Side-chain changes in an antibody against an Actinomycetes carrier domain-containing protein

The target was a carrier domain-containing protein from Actinomycetes, possibly a single domain of it: MTTQTREDISSELLTFIRESFLAGDPEGELDADTPLLELGILNSLNTATLIAHLGERFGVHVPLMDVTATTFKSVRTLSEIVHESLSRK

The starting antibody Fv, numbered sequentially along each chain, was: VH: QVQLVQSGAEVKKPGSSVKVSCKASGGTFSRSIISWVRQAPGQGLEYLGWIFPGLSYTKYNEKFKGRVTITADKSTSTAYMELSSLRSEDTAVYYCARDPDGYDESEEPTLYWGQGTMVTVSS VL: DVVMTQSPLSLPVTLGQPASISCRSSQSLLDPFLGTLLYWFQQRPGQSPRRLIYKVSNRLSGVPDRFSGSGSGTDFTLKISRVEAEDVGVYYCMQTLNGIGTFGQGTKLEIK

Modelled complex:
Amino acid sequence: MTTQTREDISSELLTFIRESFLAGDPEGELDADTPLLELGILNSLNTATLIAHLGERFGVHVPLMDVTATTFKSVRTLSEIVHESLSRK
Amino acid sequence: QVQLVQSGAEVKKPGSSVKVSCKASGGTFSRSIISWVRQAPGQGLEYLGWIFPGLSYTKYNEKFKGRVTITADKSTSTAYMELSSLRSEDTAVYYCARDPDGYDESEEPTLYWGQGTMVTVSS
Amino acid sequence: DVVMTQSPLSLPVTLGQPASISCRSSQSLLDPFLGTLLYWFQQRPGQSPRRLIYKVSNRLSGVPDRFSGSGSGTDFTLKISRVEAEDVGVYYCMQTLNGIGTFGQGTKLEIK
Repeated sequence: MTTQTREDISSELLTFIRESFLAGDPEGELDADTPLLELGILNSLNTATLIAHLGERFGVHVPLMDVTATTFKSVRTLSEIVHESLSRK
Repeated sequence: QVQLVQSGAEVKKPGSSVKVSCKASGGTFSRSIISWVRQAPGQGLEYLGWIFPGLSYTKYNEKFKGRVTITADKSTSTAYMELSSLRSEDTAVYYCARDPDGYDESEEPTLYWGQGTMVTVSS
Repeated sequence: DVVMTQSPLSLPVTLGQPASISCRSSQSLLDPFLGTLLYWFQQRPGQSPRRLIYKVSNRLSGVPDRFSGSGSGTDFTLKISRVEAEDVGVYYCMQTLNGIGTFGQGTKLEIK
């Protein structure tokens, strides 16, 4: 089982969000700190899609207590949660 | 200092289009939300939509969907609002406003307004 | 669509007296991530609007503390504890639940 760094996870999440929610982000300006919730890029439906992706891609099941405005604010905070979850395994 | 300077007043005929510009100075244009709000004479405020120039990401009031287009040019720090198929009820002052986008969690959501652009649609 | 209803629409007030403006939404403005998305704006005669209060009760810098916001769910109130001459203008509530603002009709505050 290959151990992924937080940076690897961040890169994968950026790619997923870019392609799934932003029509490929042709300007290339999505970054790890882009405020996904404040811009409405993540909402209740997109968040569910993202959580399903985390389960399928990383085997990570985000606990309900971790689904907050702080943890889902940006790719940076998401990658921290995913990385922490993988480290527990 | 953050400033927003809008293009000048316009008189238009029904059925035509208008494009209002909003040039921003100060702050980081690509990390701002630029909103467009209008006010008909003696009436309340009405939201048209907004753009996040960093992603060219837009949201529109459904009432205006199909008639309004909001764009931005990062190289000139200028946002644009184009309203097509003009009607007399589109006569209003059109405001742009700059809103923080949440990149800085400590940033207060202070709203900076342009001076307004009067658009008169007359037959 | 979220409908925002203000009352009263006209509010004559004696200088130094309190004023209260009600705003009701057709559905709850609570967002599970962002909190309660209710805002108050002031528009003085001949000026651009300005935001006074964000997310129900948070005063922006430079807004006098005589202004306060309260409420939850669908019912919200803007209060001015002691009206001053500079407070004359139109006050709007606004929601952003779906990413686009919807304003109430406005409340015109006048000194009688």

All structures and binding outcomes described here were predicted by computer, not measured.

The first variant changed heavy-chain aspartate 101 to glutamate and tyrosine 103 to glutamine. Asp101 had grazed target Pro35, while Tyr103 had rested against target Asp33, Thr34 and Pro35 and hydrogen-bonded to Thr34. The pair ranked about the same, so the start remained the working design. Both new residues only brushed target Glu38. Fresh contacts from heavy-chain Phe52 to target Pro35 and heavy-chain Leu55 to target Thr34 may have offset the missing ring.

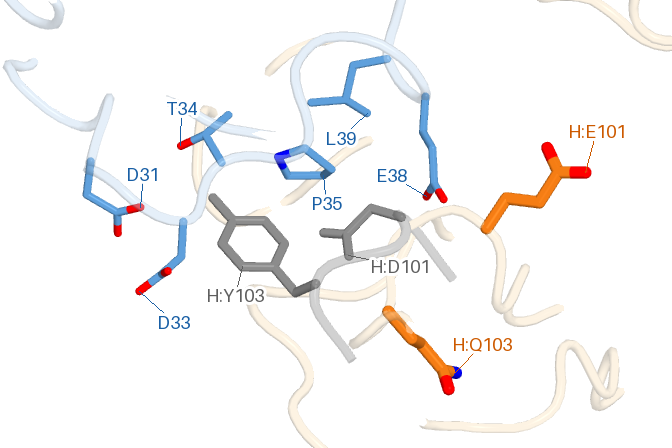
Heavy-chain aspartate 101 to glutamate and tyrosine 103 to glutamine, with old side chains in gray, new ones in orange, and target residues including Asp33, Thr34, Pro35 and Glu38 in blue. Here and below, any dashes link polar atoms that lie close in one sampled model; the text counts only contacts that most of the models share.

Next came heavy-chain arginine 31 to asparagine with light-chain leucine 34 to isoleucine. The arginine had formed a salt bridge with target Asp31, and the leucine had touched target Leu37 and Glu38. This variant ranked far worse. It could not be placed reliably on the target, and the effects of the two mutations could not be separated.

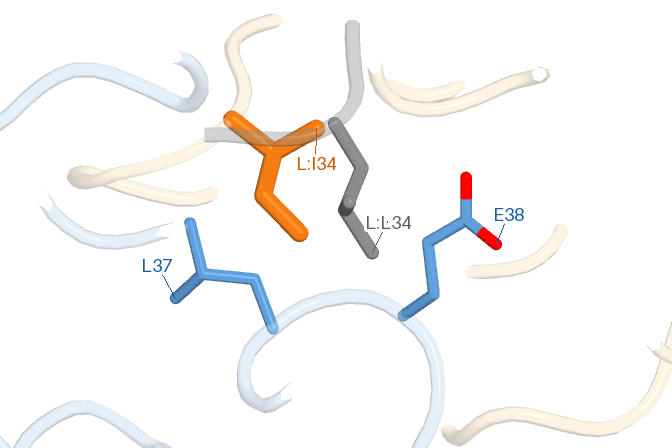
Light-chain leucine 34 to isoleucine, beside target Leu37 and Glu38.

Heavy-chain glycine 54 to aspartate altered a CDR-H2 position in faint contact with target Glu27 and Glu29. It was predicted to impair binding severely. No dependable complex emerged, but repulsion was a plausible cause, since the mutation put a negative charge beside an acidic loop.

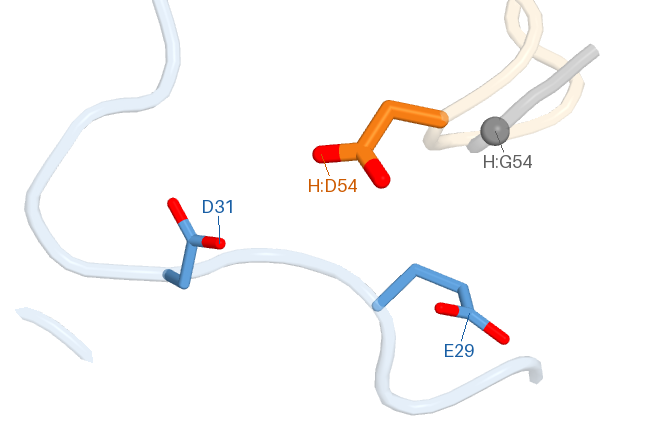
Heavy-chain glycine 54 to aspartate, near target Glu29 and Asp31.

Heavy-chain arginine 31 to serine changed only the CDR-H1 residue that paired with target Asp31. The result ranked far worse, and its binding geometry was uncertain. The arginine appeared to matter in this design, perhaps because its positive charge complemented the target's acidic surface.

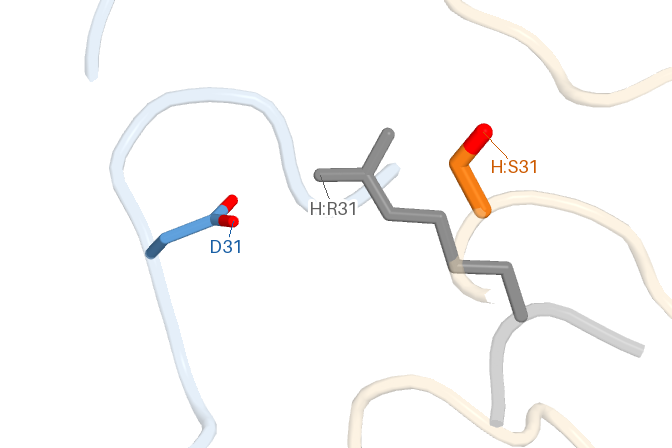
Heavy-chain arginine 31 to serine, with target Asp31.

In CDR-H3, heavy-chain glutamate 105 to aspartate shortened a side chain that lay against target Lys73 and formed a salt bridge with it. The variant ranked worse. The charge was unchanged, and without a trustworthy model of the complex, contacts could not explain the drop.

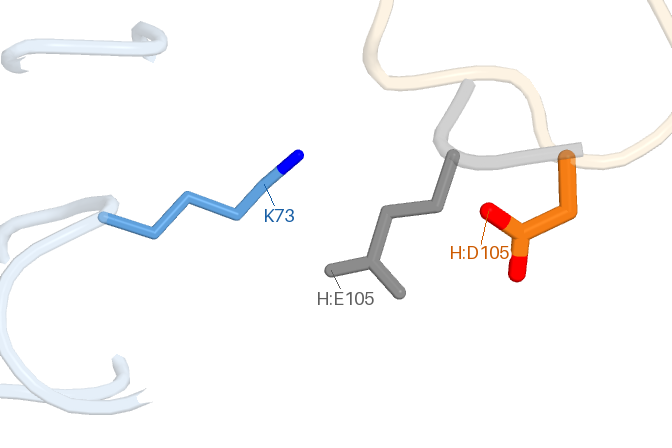
Heavy-chain glutamate 105 to aspartate, laid onto the earlier design's pose beside target Lys73.

Another variant combined heavy-chain glutamate 105 to arginine with light-chain phenylalanine 33 to tyrosine. The glutamate had paired with target Lys73, and the phenylalanine, in CDR-L1, had sat against target Leu37, Val67 and Thr68. The ranking hardly moved, and neither mutation was kept. The arginine made a backbone hydrogen bond with target Glu38, while the tyrosine met target Leu37, Thr47 and Val67. These contacts may have balanced several losses, including the salt bridge from heavy-chain Arg31 to target Asp31.

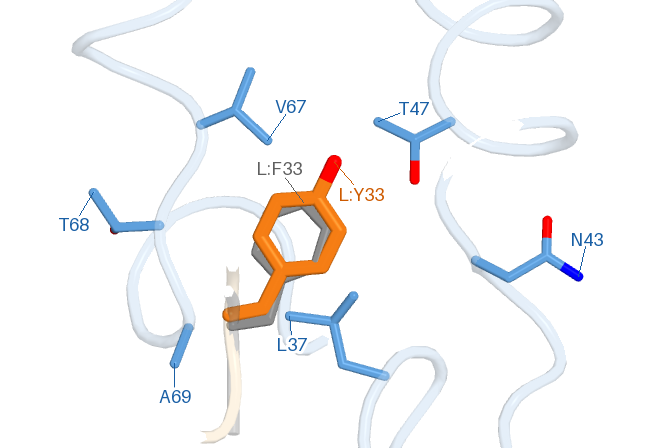
Light-chain phenylalanine 33 to tyrosine, among target Leu37, Thr47, Val67 and Thr68.

Heavy-chain tyrosine 103 to asparagine replaced the ring lying along target Asp33, Thr34 and Pro35. Predicted binding was essentially unchanged, and the working design kept its tyrosine. The asparagine touched target Asp33 and hydrogen-bonded to its backbone, suggesting that a smaller polar residue could serve this loop about equally well.

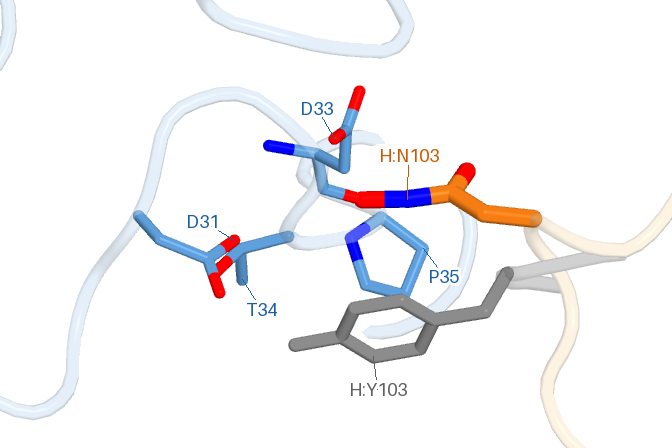
Heavy-chain tyrosine 103 to asparagine, with target Asp31, Asp33, Thr34 and Pro35.

Light-chain leucine 34 to phenylalanine enlarged the CDR-L1 residue touching target Leu37 and Glu38. This was predicted to impair binding. The ring may have been too bulky for the site, though there was no reliable structure to confirm it.

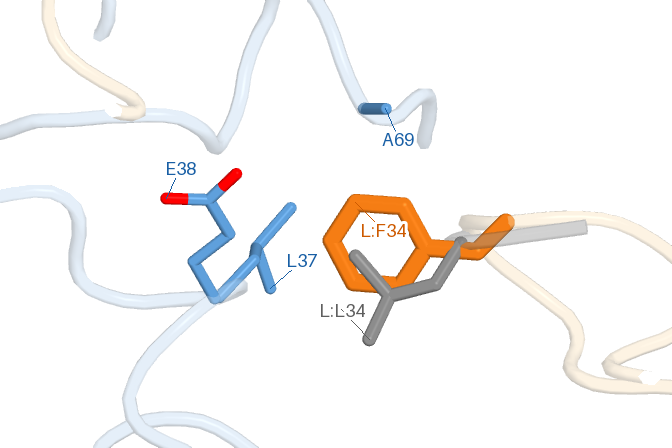
Light-chain leucine 34 to phenylalanine, near target Leu37, Glu38 and Ala69.

Heavy-chain proline 100 to arginine, in CDR-H3, came together with light-chain proline 32 to asparagine, in CDR-L1. Neither proline had made consistent contact with the target. The variant ranked far better and became the working design. The arginine formed a salt bridge with target Glu38 and the asparagine a hydrogen bond with target Ser44, although heavy-chain Arg31 lost its bridge to target Asp31. Giving idle positions polar partners probably helped, and removing prolines may have let the loops adjust. Neither mutation could be credited alone.

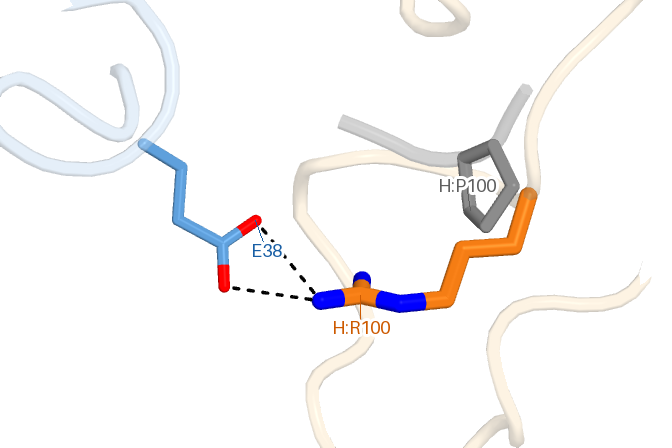
Heavy-chain proline 100 to arginine, with target Glu38.

On this new background, heavy-chain glutamate 105 to aspartate again shortened the partner of target Lys73. It ranked far worse. The salt bridge survived, but the aspartate sat close to target Glu38. The shorter side chain probably held its charge too near that acid, a repulsion the earlier arginine would not have faced.

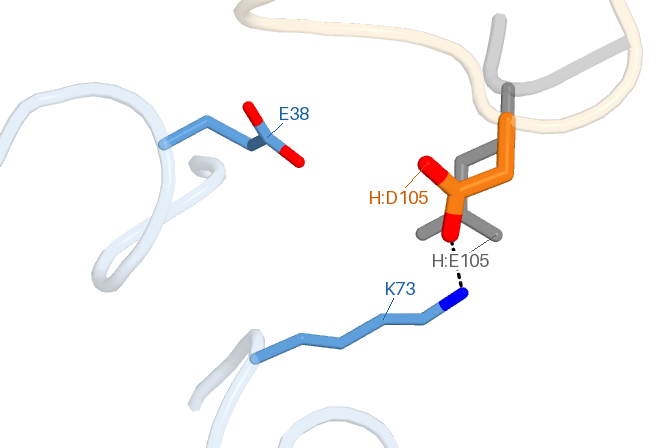
Heavy-chain glutamate 105 to aspartate, with target Glu38 and Lys73.

Light-chain phenylalanine 33 to leucine removed a ring that now contacted target Leu37, Val67, Thr68 and Ala69. The mutation was predicted to impair binding. Leucine reached target Asn43 and Thr47 but left Ala69, and light-chain Leu34 lost contact with target Glu38. A broad aromatic face seemed to suit this patch better than a branched side chain, consistent with the earlier tolerance of the variant carrying tyrosine here.

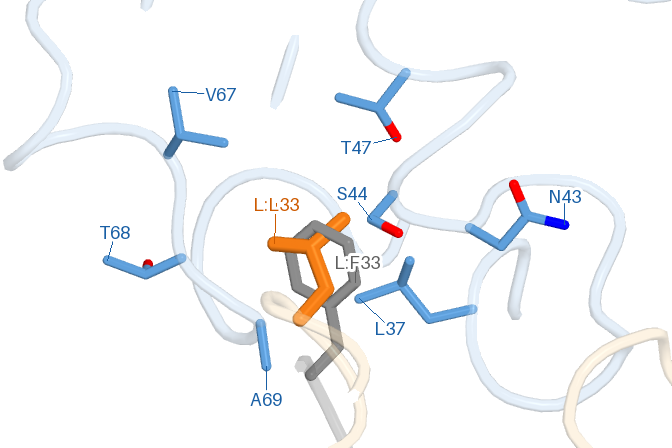
Light-chain phenylalanine 33 to leucine, among target Leu37, Asn43, Thr47, Val67, Thr68 and Ala69.

The next variant paired heavy-chain tyrosine 103 to glycine with light-chain phenylalanine 33 to valine. The tyrosine had covered target Asp31, Asp33, Thr34 and Pro35, and the phenylalanine the patch around target Leu37 and Val67. Together the mutations ranked far worse, leaving no well-defined complex. Removing both rings probably sacrificed too much contact surface, though each one's share was unknown.

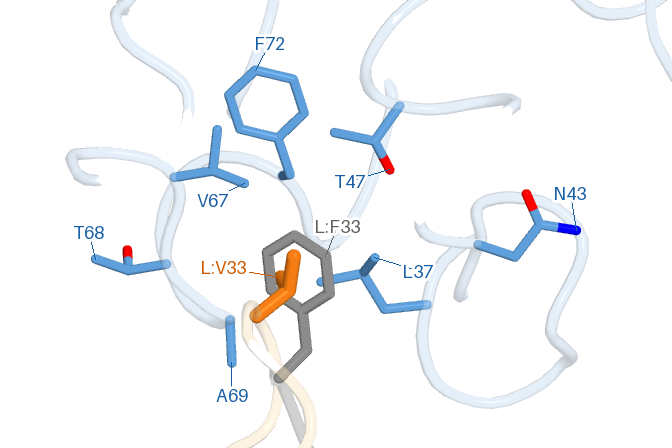
Light-chain phenylalanine 33 to valine, with target residues including Leu37, Val67, Thr68 and Phe72.

Heavy-chain glycine 102 to leucine added a side chain where CDR-H3 had only skimmed target Pro35 and Glu38. It ranked better and was carried into the working design. The leucine settled against target Pro35 and Leu39, probably burying nonpolar surface that glycine could not cover. Light-chain Phe33 also gained contact with target Asn43, Thr47 and Phe72, while light-chain Leu34 no longer met target Glu38.

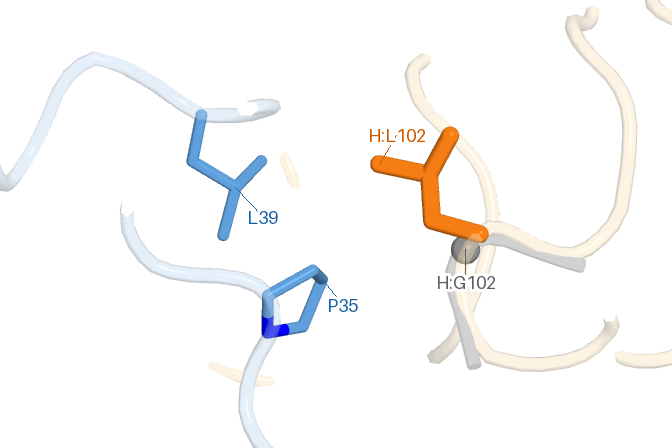
Heavy-chain glycine 102 to leucine, beside target Pro35 and Leu39.

Heavy-chain glycine 54 to lysine changed a residue that lightly touched target Glu29. This was predicted to improve binding, and it joined the working design. The lysine lay along target Glu29 and formed salt bridges with both that residue and target Asp31. Heavy-chain Lys74 gave up its own bridge to Glu29, while heavy-chain Tyr103 gained a hydrogen bond to target Asp31. The opposite outcomes of lysine and aspartate at this position pointed to charge as the likely reason.

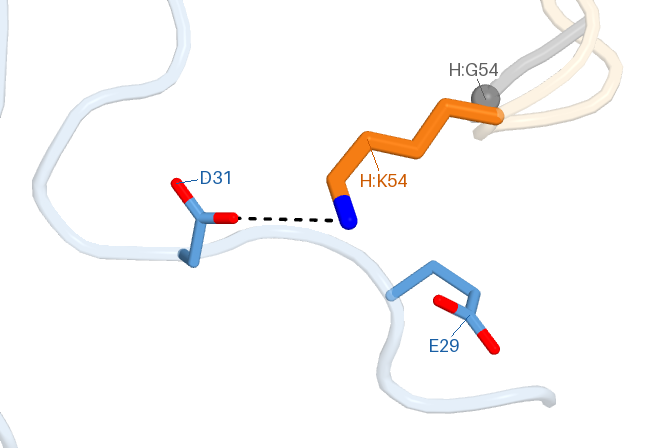
Heavy-chain glycine 54 to lysine, with target Glu29 and Asp31.

Heavy-chain lysine 54 to leucine was then combined with light-chain phenylalanine 33 to leucine. The lysine had bridged target Glu29 and Asp31, and the ring had spanned a patch including target Leu37, Ala69 and Phe72. The combination ranked far worse. Heavy-chain Leu54 still touched target Glu29 but could form no salt bridges, and light-chain Leu33 fell short of target Asn43, Ala69 and Phe72. Both lost charge pairing and reduced coverage may have contributed.

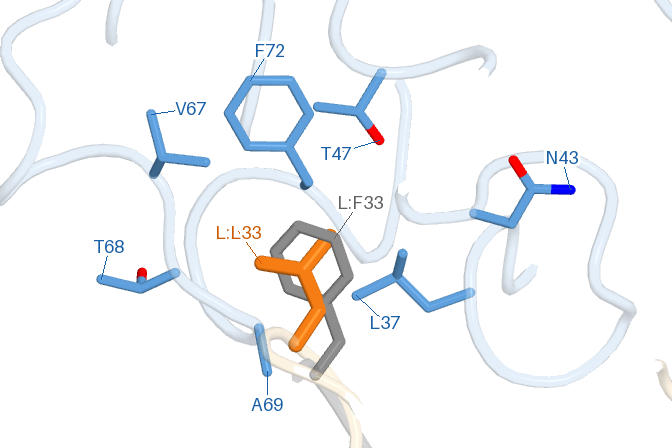
Light-chain phenylalanine 33 to leucine, with target residues including Leu37, Asn43, Ala69 and Phe72.

The best design overall carried heavy-chain glycine 54 to lysine, proline 100 to arginine and glycine 102 to leucine, plus light-chain proline 32 to asparagine. It ranked far better than the start, and its interface was predicted with confidence.

Its sequence was: VH: QVQLVQSGAEVKKPGSSVKVSCKASGGTFSRSIISWVRQAPGQGLEYLGWIFPKLSYTKYNEKFKGRVTITADKSTSTAYMELSSLRSEDTAVYYCARDRDLYDESEEPTLYWGQGTMVTVSS VL: DVVMTQSPLSLPVTLGQPASISCRSSQSLLDNFLGTLLYWFQQRPGQSPRRLIYKVSNRLSGVPDRFSGSGSGTDFTLKISRVEAEDVGVYYCMQTLNGIGTFGQGTKLEIK

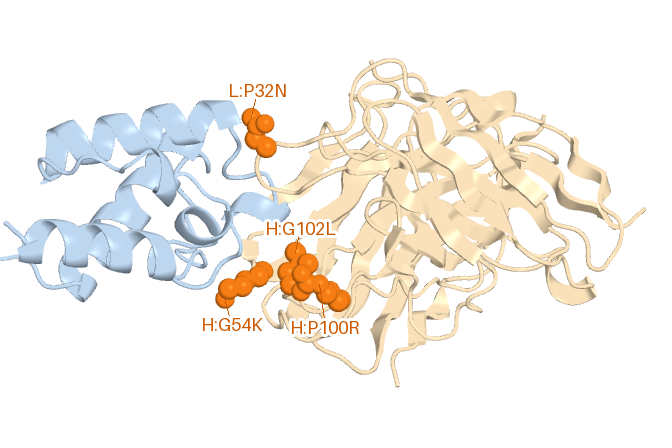
The whole final complex, with the target in pale blue, the binder in pale orange and the side chains that differ from the start as orange spheres.

Against this target, the predictions favored positive side chains facing the acidic residues: heavy-chain Lys54 for target Glu29 and Asp31, and heavy-chain Arg100 for target Glu38. That arginine was tested only alongside light-chain Asn32, which supplied a hydrogen bond to target Ser44. Opposite target Lys73, heavy-chain position 105 did better with glutamate than with the shorter aspartate.

They also favored nonpolar cover for target Leu39 from heavy-chain Ile33, Phe52 and Leu102, and an aromatic ring at light-chain position 33 for the patch around target Leu37 and Val67. Heavy-chain Leu55 and Tyr57 added contacts but were never varied, while heavy-chain position 103 accepted a smaller polar residue in the starting design. The changes to avoid were aspartate at heavy-chain position 54 or 105, a smaller aliphatic residue at light-chain position 33, phenylalanine at light-chain position 34 and, at least in the starting design, the loss of heavy-chain Arg31.